# An antibody Fv against lichenan-specific phosphotransferase enzyme IIA

The target is the lichenan-specific phosphotransferase enzyme IIA component from Bacillota.

Target sequence: MEEVLMEIIANAGSARSKAMESIVKVKNGHSELAKNSIEEANTFLEKAYNVQTKLIQDEVAGNKTELNLLMVHAQDHLMNAMTVRDLAEEIVEIYERFS

Starting Fv, numbered sequentially along each chain: VH: EVQLQESGPSLVKPSQTLSLTCSVTGDSITDDLWSWIRKFPGNKLEYMGYINDEGKTYYHPSLKSRISITRDTSKNQYYLQLNSVTTEDTATYYCARGSLKYWGQGTSVTVSS VL: DIVLTQSPATLSVTPGDSVSLSCRASQSVRLSLHWYQQKSHESPRLLIKYADILMSGIPSRFSGSGSGTDFTLSINSVETEDFGMYFCQQSRTTLKTFGGGTKLEIK

This is the structural model for those sequences.
């Protein structure tokens, strides 16, 4: 269980890092490279989200897992990474249109 | 001002490998995505793939088994290699910078016996 | 894979006519839709980026509109130099796709 939660945290962390890289790239005038970094972030988010989805499906099927702080921490990292990726996409789009 | 120029053979035999060069002047190829696009005789455009600033490549799924895009940063050139060509690969081939604002003039390639 | 469908395939007009060309995407590309002109024996020329931003040096008779899945290129008072192929292209993904093209020809 702990290894699965750390996998979510690691992939979410990598996704957030790639999303932040996209902002740096577009600020430097490299909008196509920025979009490439967002696509990499999406790949990391997909891996983390698939793991979380399986845990939720198991709980709905009656295979309850005891809630702990590591689970909450993993969820926080995943949700934050998704939000940063979404906002990075918006920032890149603004620069592409108006730069 | 960025300029791109394609070069390579105009005639290739079926089952052989098509090899093209894009020579870039006016900017470094390490600072953007660099693309290959082709136009078929029926005026259809196909985006073939690109190479990014780190040298990582991304290909159209229909070409993935046959295509290779590489680069030589010291010559400021990047390359297209398309294996096992058929007459359906007859097209005008273009290189283009990432946003597709800057295109080469295109090179016509015929695949025929 | 995002499919772009252009219509009509061919548009025959007299110089001075005003025309509209359509591009429909199979899924939303938001504003990441661009228009190109290609004349015989030339490379494609970018006319409009991001749905409605006219490129420098392109005549003001060209304009673009739309968002999401439905996009239009308009040409007010077509001139003889405007005949040729027109393509839409999406950049929502880094692996770009093109529409099938509309041929604008003299009637």
């Amino acid at each position: 269980m702990e290894e699965v939660l750390m996998e979510i945290i690691a992939n979410a962390g990598s996704a957030r890092s790639k999303a932040m890289e996209s902002i740096v790239k577009v600020k430097n005038g490299h909008s196509e490279l920025a979009k490439n970094s967002i696509e990499e972030a999406n790949t990391f988010l997909e891996k983390a989200y698939n793991v979380q989805t399986k845990l939720i499906q198991d709980e709905v099927a009656g295979n309850k897992t005891e809630l702990n702080l590591l689970m909450v921490h993993a969820q926080d990292h995943l949700m934050n990474a998704m939000t940063v990726r979404d906002l990075a996409e918006e920032i890149v789009e603004i620069y592409e249109r108006f730069s | 001002e960025v300029q791109l120029q394609e070069s390579g053979p105009s005639l290739v035999k079926p089952s052989q490998t098509l090899s093209l060069t894009c020579s870039v002047t006016g900017d470094s190829i390490t600072d953007d995505l660099w693309s290959w696009i082709r136009k078929f005789p029926g005026n259809k455009l196909e985006y073939m793939g690109y190479i990014n600033d780190e040298g990582k490549t991304y290909y159209h799924p229909s070409l993935k088994s046959r295509i290779s895009i590489t680069r030589d940063t010291s010559k400021n050139q990047y390359y297209l290699q398309l294996n096992s060509v058929t007459t359906e690969d007859t097209a005008t081939y273009y290189c283009a910078r990432g946003s597709l604002k800057y295109w080469g003039q295109g090179t016509s390639v015929t695949v025929s016996s | 894979d995002i499919v772009l469908t252009q219509s009509p395939a061919t548009l025959s007009v007299t110089p001075g006519d005003s025309v509209s060309l359509s591009c429909r995407a199979s899924q939303s590309v938001r504003l990441s839709l661009h228009w190109y002109q290609q004349k015989s024996h030339e490379s494609p020329r970018l006319l409009i980026k991001y749905a409605d931003i006219l490129m420098s040096g392109i005549p003001s008779r060209f304009s673009g509109s739309g968002s999401g899945t439905d996009f239009t290129l308009s040409i007010n008072s077509v001139e003889t130099e405007d005949f040729g192929m027109y393509f839409c292209q999406q950049s929502r993904t880094t692996l770009k796709t093109f529409g099938g093209g509309t041929k604008l020809e003299i009637k």

Every structure and effect described here comes from a computed model of the complex, not from measurement.

## The acidic patches at E32, E40 and E93

The first mutant is H:K56R/H:S99R (H: and L: mark the binder's heavy and light chains; unprefixed residues are the target's). H:K56 forms a salt bridge with E40, and H:S99 grazes E32. The modelled interface deteriorates, so the starting design remains the incumbent. H:R56 keeps the bridge and H:R99 hydrogen-bonds to the E96 backbone, but the bridge from L:R92 to E89 and a bond from L:S91 to K35 disappear. The longer side chains may unsettle the fit elsewhere.

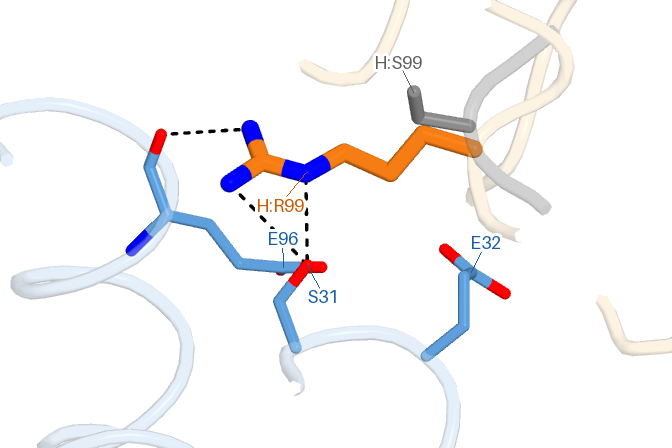
H:S99R near S31, E32 and E96, with the old side chain gray, the new one orange and target residues blue. In every panel, a dashed line is a polar contact in that particular model; only those that persist from model to model count as bonds in the text.

H:S99A/L:L31S changes the same serine and a CDR-L1 leucine that lies against R97. Predicted affinity is higher, and both changes are carried forward. H:A99 packs on E32, L:S31 hydrogen-bonds to E93, and L:Y50 gains a backbone hydrogen bond with R97. A hydroxyl plausibly suits this charged surface better than leucine, though either change could be responsible.

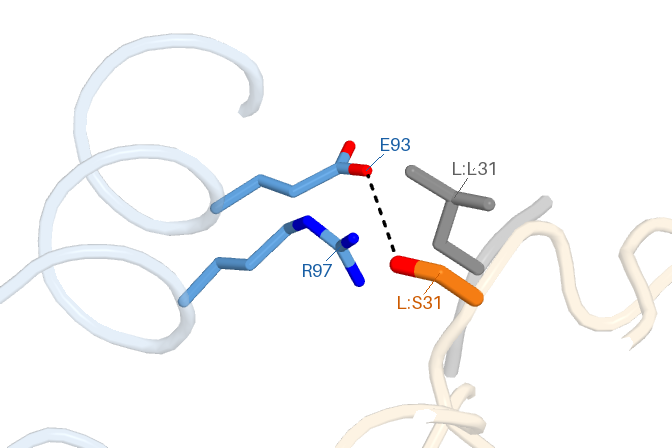
L:L31S with E93 and R97.

In H:G98R/L:T94R, the glycine only brushes E32, whereas the threonine rests on K35, N36 and E39 and hydrogen-bonds to E39. The mutant comes out far behind in the prediction. Both arginines form salt bridges, H:R98 with E32 and E39 and L:R94 with E39, but the heavy chain loses its hydrogen bonds to H30 and N36. The new charge pairs seem to come at the cost of the original seating.

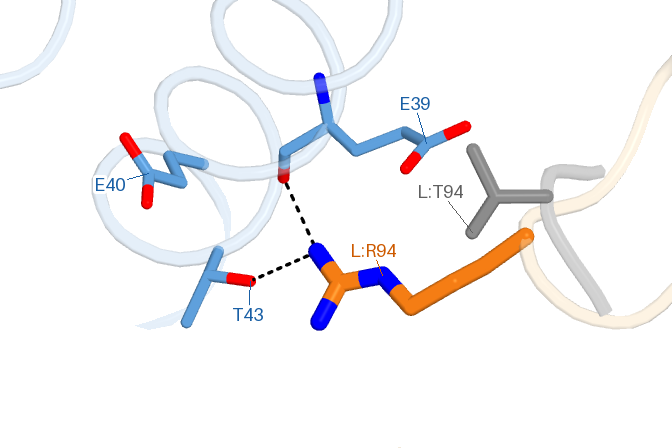
L:T94R near E39, E40 and T43, with the old binder laid onto the new pose.

## N36, R97 and the loop at H30

H:Y50W/L:Y50V replaces two tyrosines. The heavy-chain one hydrogen-bonds to N36; the light-chain one packs and hydrogen-bonds at E96 and R97. The modelled interface improves, making this the incumbent. H:W50 packs on N36 and L:V50 on E96 and R97, while H:A99 stops packing on E32. H:D32 now meets H30, and L:K49 bonds to the backbone of E96 and S99. The compact valine may let the target's C-terminus approach, but its share cannot be separated from the tryptophan's.

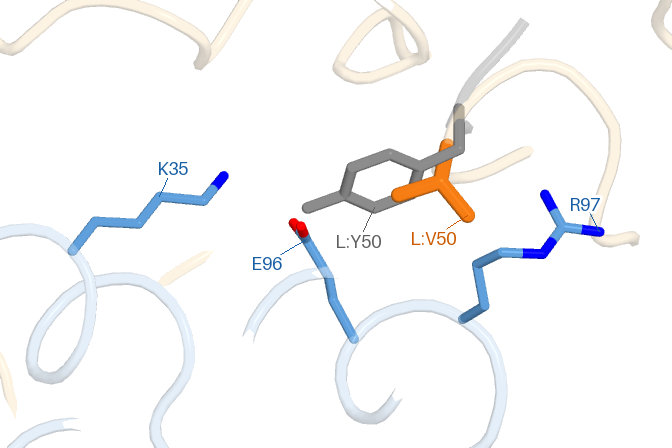
L:Y50V with K35, E96 and R97.

H:G98R/L:I53Y pairs the glycine near E32 with an isoleucine that packs on R97. It is computed to be strongly unfavorable. L:Y53 keeps that packing, but H:R98 finds no salt bridge, merely skimming G29 and H30, and H:D32 no longer packs on H30. The arginine may be too large for its place.

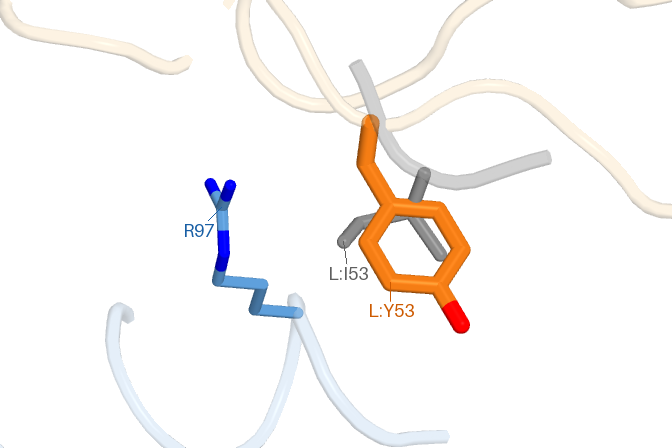
L:I53Y beside R97.

Next comes H:G98Y/L:T94Q, at two residues that in the incumbent lightly touch E32 and E39, respectively. Predicted affinity is much lower. H:Y98 packs on E32 and L:Q94 on E39, yet H:D32 loses its packing on H30 and L:S91 its backbone bond with K35. Bulk in place of the glycine, even uncharged, may displace neighboring contacts.

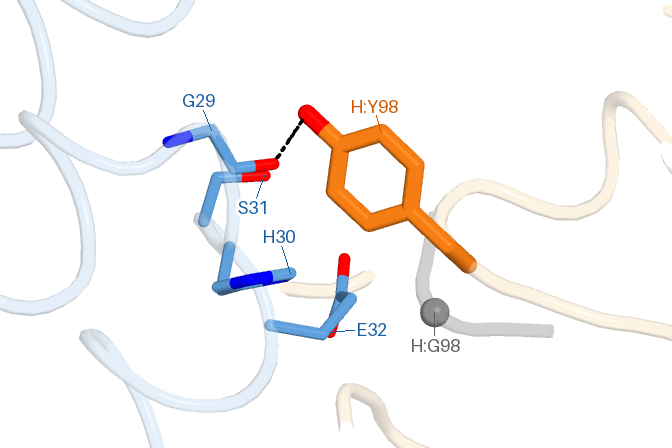
H:G98Y among G29, H30, S31 and E32.

H:W50Y/H:G98R restores tyrosine where tryptophan covers N36, and again replaces the glycine next to E32. The modelled interface deteriorates sharply. H:Y50 recovers its hydrogen bond to N36, and H:R98 makes only glancing contact with G29 and H30. Every mutant lacking H:G98 falls far behind whatever the accompanying change, which suggests that CDR-H3 needs glycine's small size or backbone freedom.

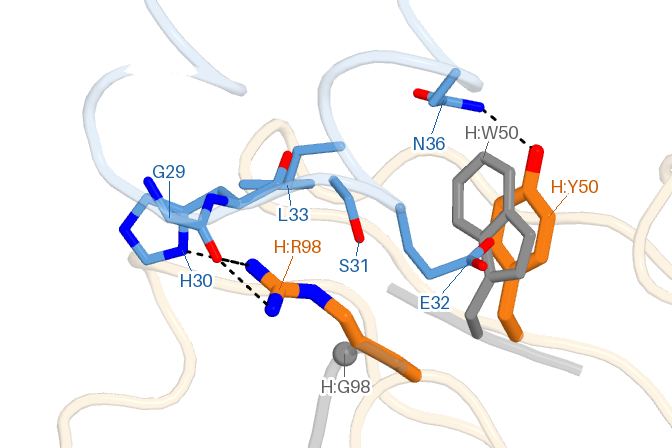
H:W50Y and H:G98R with the stretch from G29 to L33, and N36.

## CDR-L3 and CDR-H1 around E32 and K35

L:R92G/L:K96R alters two salt bridges, from L:R92 to E89 and from L:K96 to E32. The pair is expected to reduce affinity greatly. L:G92 has no lasting contact, L:R96 bridges both E32 and E39, and L:S91 loses its backbone bond with K35. A more flexible loop or the larger guanidinium group could each disturb CDR-L3.

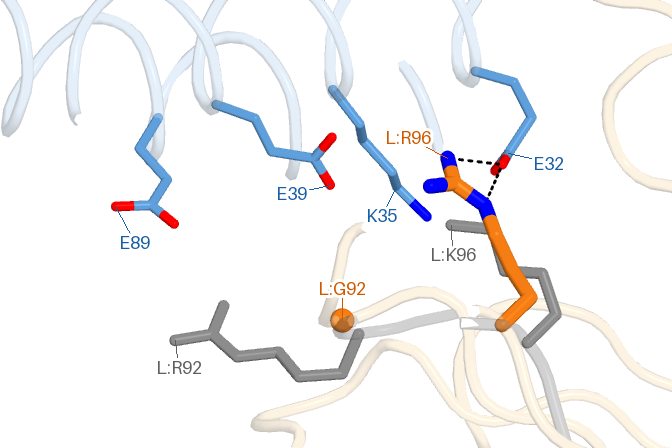
L:R92G and L:K96R with E32, K35, E39 and E89.

H:D32L/L:S91Q replaces an aspartate that packs against and hydrogen-bonds to H30, and a serine that hydrogen-bonds to K35 through both backbone and side chain. This mutant falls far behind in the prediction. The model cannot place it reliably on the target, so its contacts are unknown. These sites may need short polar side chains, but neither change is tested alone.

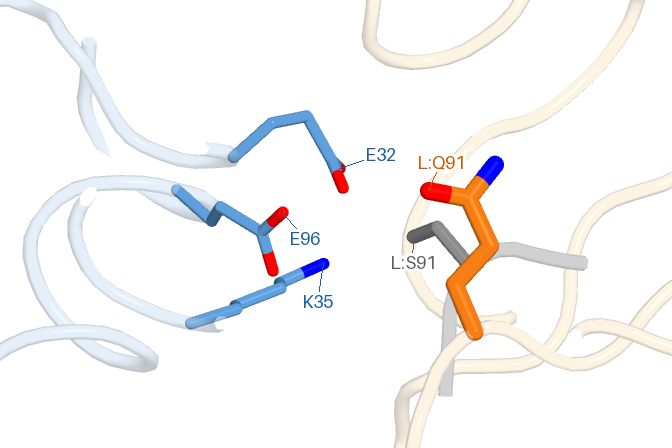
L:S91Q near E32, K35 and E96.

In H:D31E/L:S32I, the aspartate makes a backbone hydrogen bond with H30 and the serine just reaches K35. Predicted affinity is lower. H:E31 retains the bond, L:I32 packs on E93, and L:S91 gains a hydrogen bond to E32. These contacts do not explain the decline.

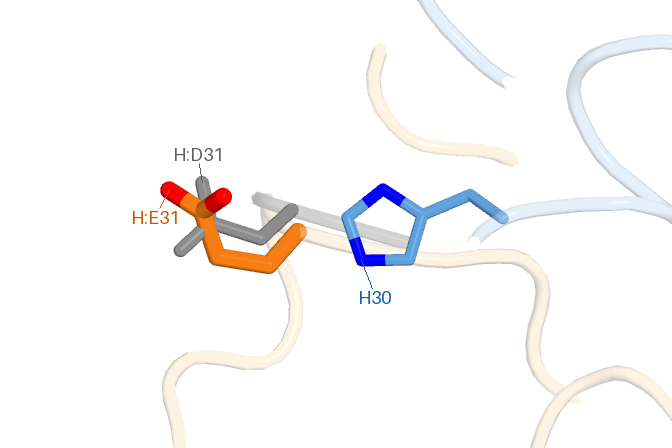
H:D31E beside H30.

## The target's C-terminal helix

L:R30Y/L:I53Y puts tyrosines in place of an arginine that bridges E90 and E93 and the isoleucine on R97. The result is computed to be unfavorable. L:Y53 still packs on R97, but L:Y30 scarcely touches E93. Losing a cation between two carboxylates is the likeliest cost, although L:I53Y may contribute.

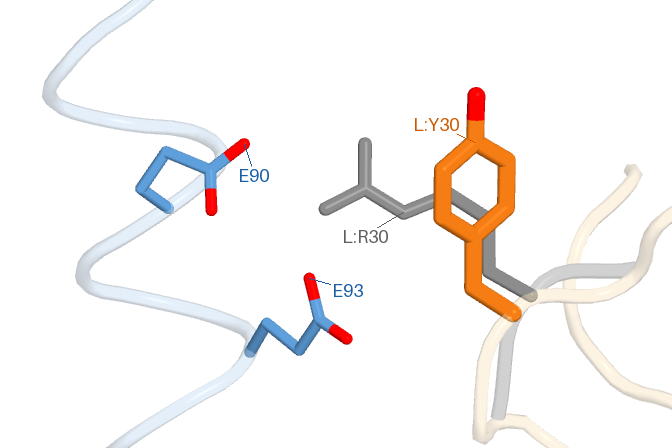
L:R30Y with E90 and E93.

L:K49N/L:I53Q changes that isoleucine and the framework lysine bonded to the backbone of E96 and S99. Predicted affinity is about the same, and the incumbent stays. L:N49 gives up both bonds, while L:Q53 packs on R97 and hydrogen-bonds to its backbone. Gains and losses may cancel.

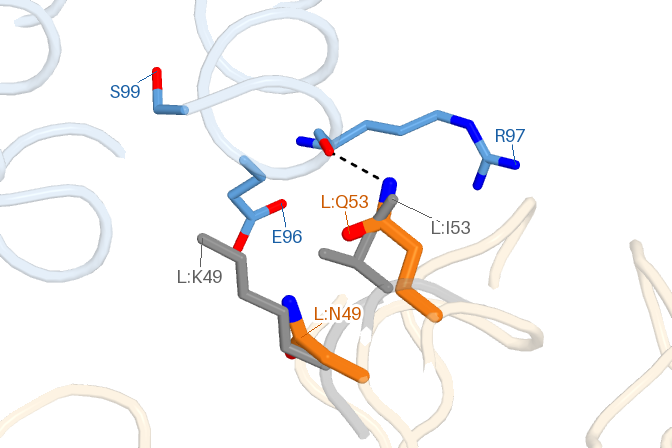
L:K49N and L:I53Q with E96, R97 and S99.

## The heavy-chain edge

H:D31I/H:Y58G changes the aspartate whose backbone bonds to H30, and a tyrosine with no persistent target contact in the incumbent. The mutant comes out ahead in the prediction and becomes the incumbent. H:I31 keeps the bond, and H:G58 has no stable contact either. L:T94 regains its packing on K35 and N36, and L:V50 makes a backbone bond with R97, though H:D32 stops packing on H30 and L:K49 releases E96. Removing a negative charge near an acidic surface may help, as may removing an idle ring.

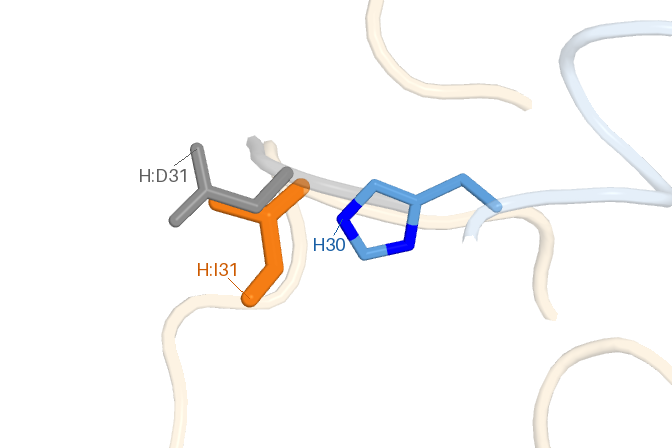
H:D31I next to H30.

## Light-chain contacts from E89 to S99

In L:K49R/L:R92N, the lysine bonds to the S99 backbone and the arginine pairs with E89. The modelled interface is essentially unchanged, and neither change is kept. L:R49 reaches the backbone of both E96 and S99, while L:N92 makes no sustained contact. The E89 bridge thus looks dispensable, which points to the glycine itself or L:K96R as the trouble in L:R92G/L:K96R.

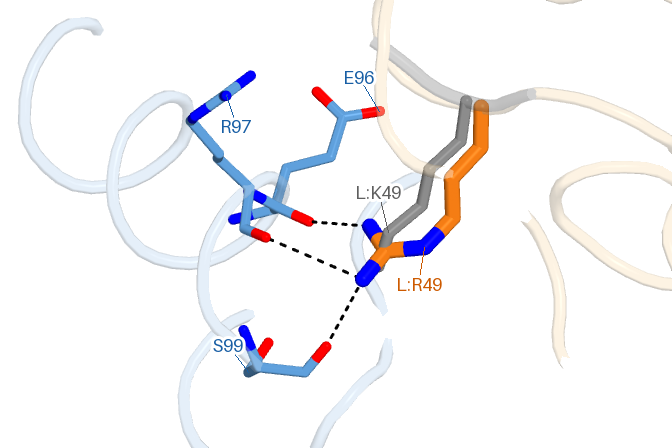
L:K49R with E96, R97 and S99.

H:I31V/L:R30K makes conservative changes at the backbone bond to H30 and the bridges to E90 and E93. It draws level with the incumbent in the prediction and is not adopted. All these contacts survive, suggesting that either cation can serve the two glutamates.

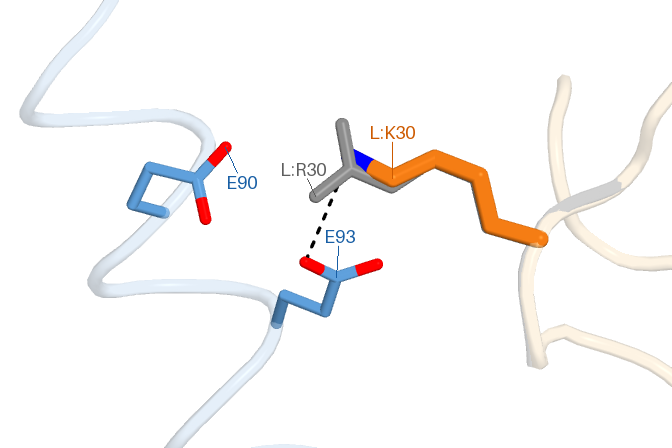
L:R30K with E90 and E93.

L:S32I/L:I53R replaces a serine in faint contact with K35 and E96, and the isoleucine on R97. No appreciable change in affinity is expected, so the incumbent stands. L:I32 packs on E93, and L:R53 packs on R97 and bonds to its backbone. Since L:I32 seems tolerated here, the glutamate becomes the likelier liability in H:D31E/L:S32I.

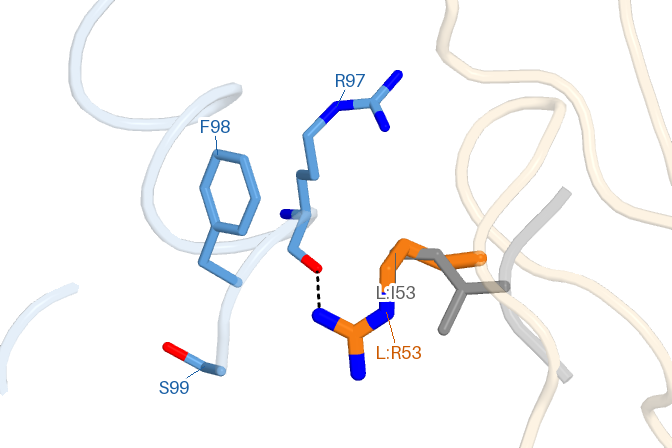
L:I53R with R97, F98 and S99.

## N36 and the E96–R97 surface

H:N52D/L:V50A changes an asparagine hydrogen-bonded to N36 and the valine that packs on E96 and R97. The pair is computed to be highly unfavorable and is dropped. H:D52 still bonds to N36, and L:A50 keeps the backbone bond with R97 but loses the packing. Alanine is probably too small, and an added carboxylate may be repelled by the acidic helix around N36; either could dominate.

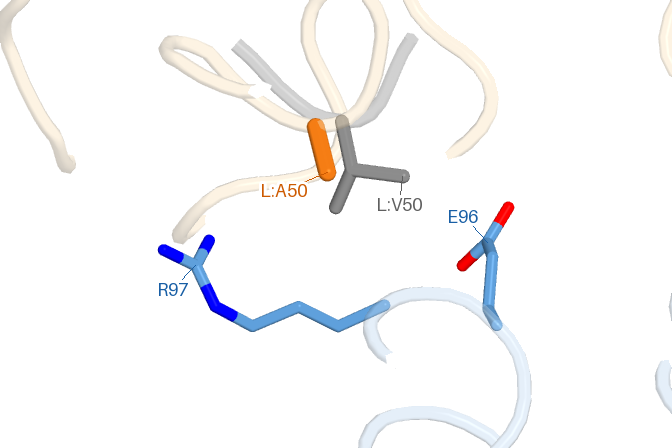
L:V50A with E96 and R97.

## What the target wants from a binder

The best design overall carries H:D31I/H:Y50W/H:Y58G/H:S99A and L:L31S/L:Y50V. Its interface is confidently modelled, and its predicted affinity is far higher than that of the start.

Final Fv: VH: EVQLQESGPSLVKPSQTLSLTCSVTGDSITIDLWSWIRKFPGNKLEYMGWINDEGKTGYHPSLKSRISITRDTSKNQYYLQLNSVTTEDTATYYCARGALKYWGQGTSVTVSS VL: DIVLTQSPATLSVTPGDSVSLSCRASQSVRSSLHWYQQKSHESPRLLIKVADILMSGIPSRFSGSGSGTDFTLSINSVETEDFGMYFCQQSRTTLKTFGGGTKLEIK

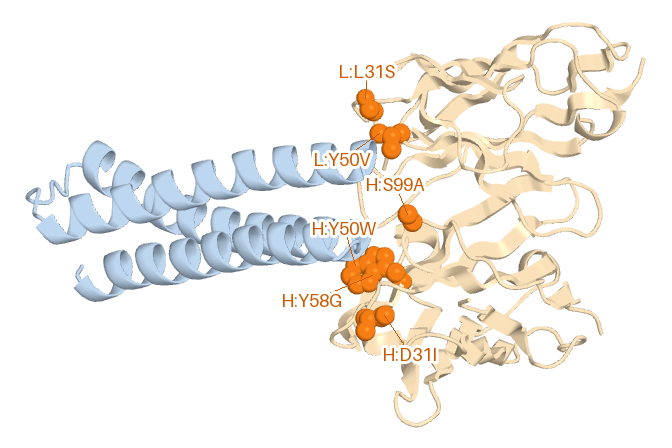
The whole final complex, with the target pale blue, the binder pale orange and side chains that differ from the start as orange spheres.

The predictions favor cations at the target's acidic sites: arginine or lysine at L:30 for E90 and E93, L:K96 for E32, and H:K56 for E40. N36 is held by the ring of H:W50 and the neutral amide of H:N52, while K35 and E39 take the small hydroxyl-bearing L:S91 and L:T94. At the C-terminal end, L:V50 supplies compact packing on E96 and R97, and L:D52 pairs with R97.

Around these, the models prefer isoleucine or valine at H:31, whose backbone bonds to H30, and small residues at H:58, H:99 and L:31. There is latitude at L:49, L:53 and L:92, although tyrosine at L:53 and glycine at L:92 appear only in mutants that fall behind.

Above all, the predictions argue against a bulky replacement for H:G98. They also discourage extra acid at H:52, shrinking L:V50, enlarging L:S91 or L:T94, and adding arginines merely to gain salt bridges. Because the changes come in pairs, each single-position preference remains an inference.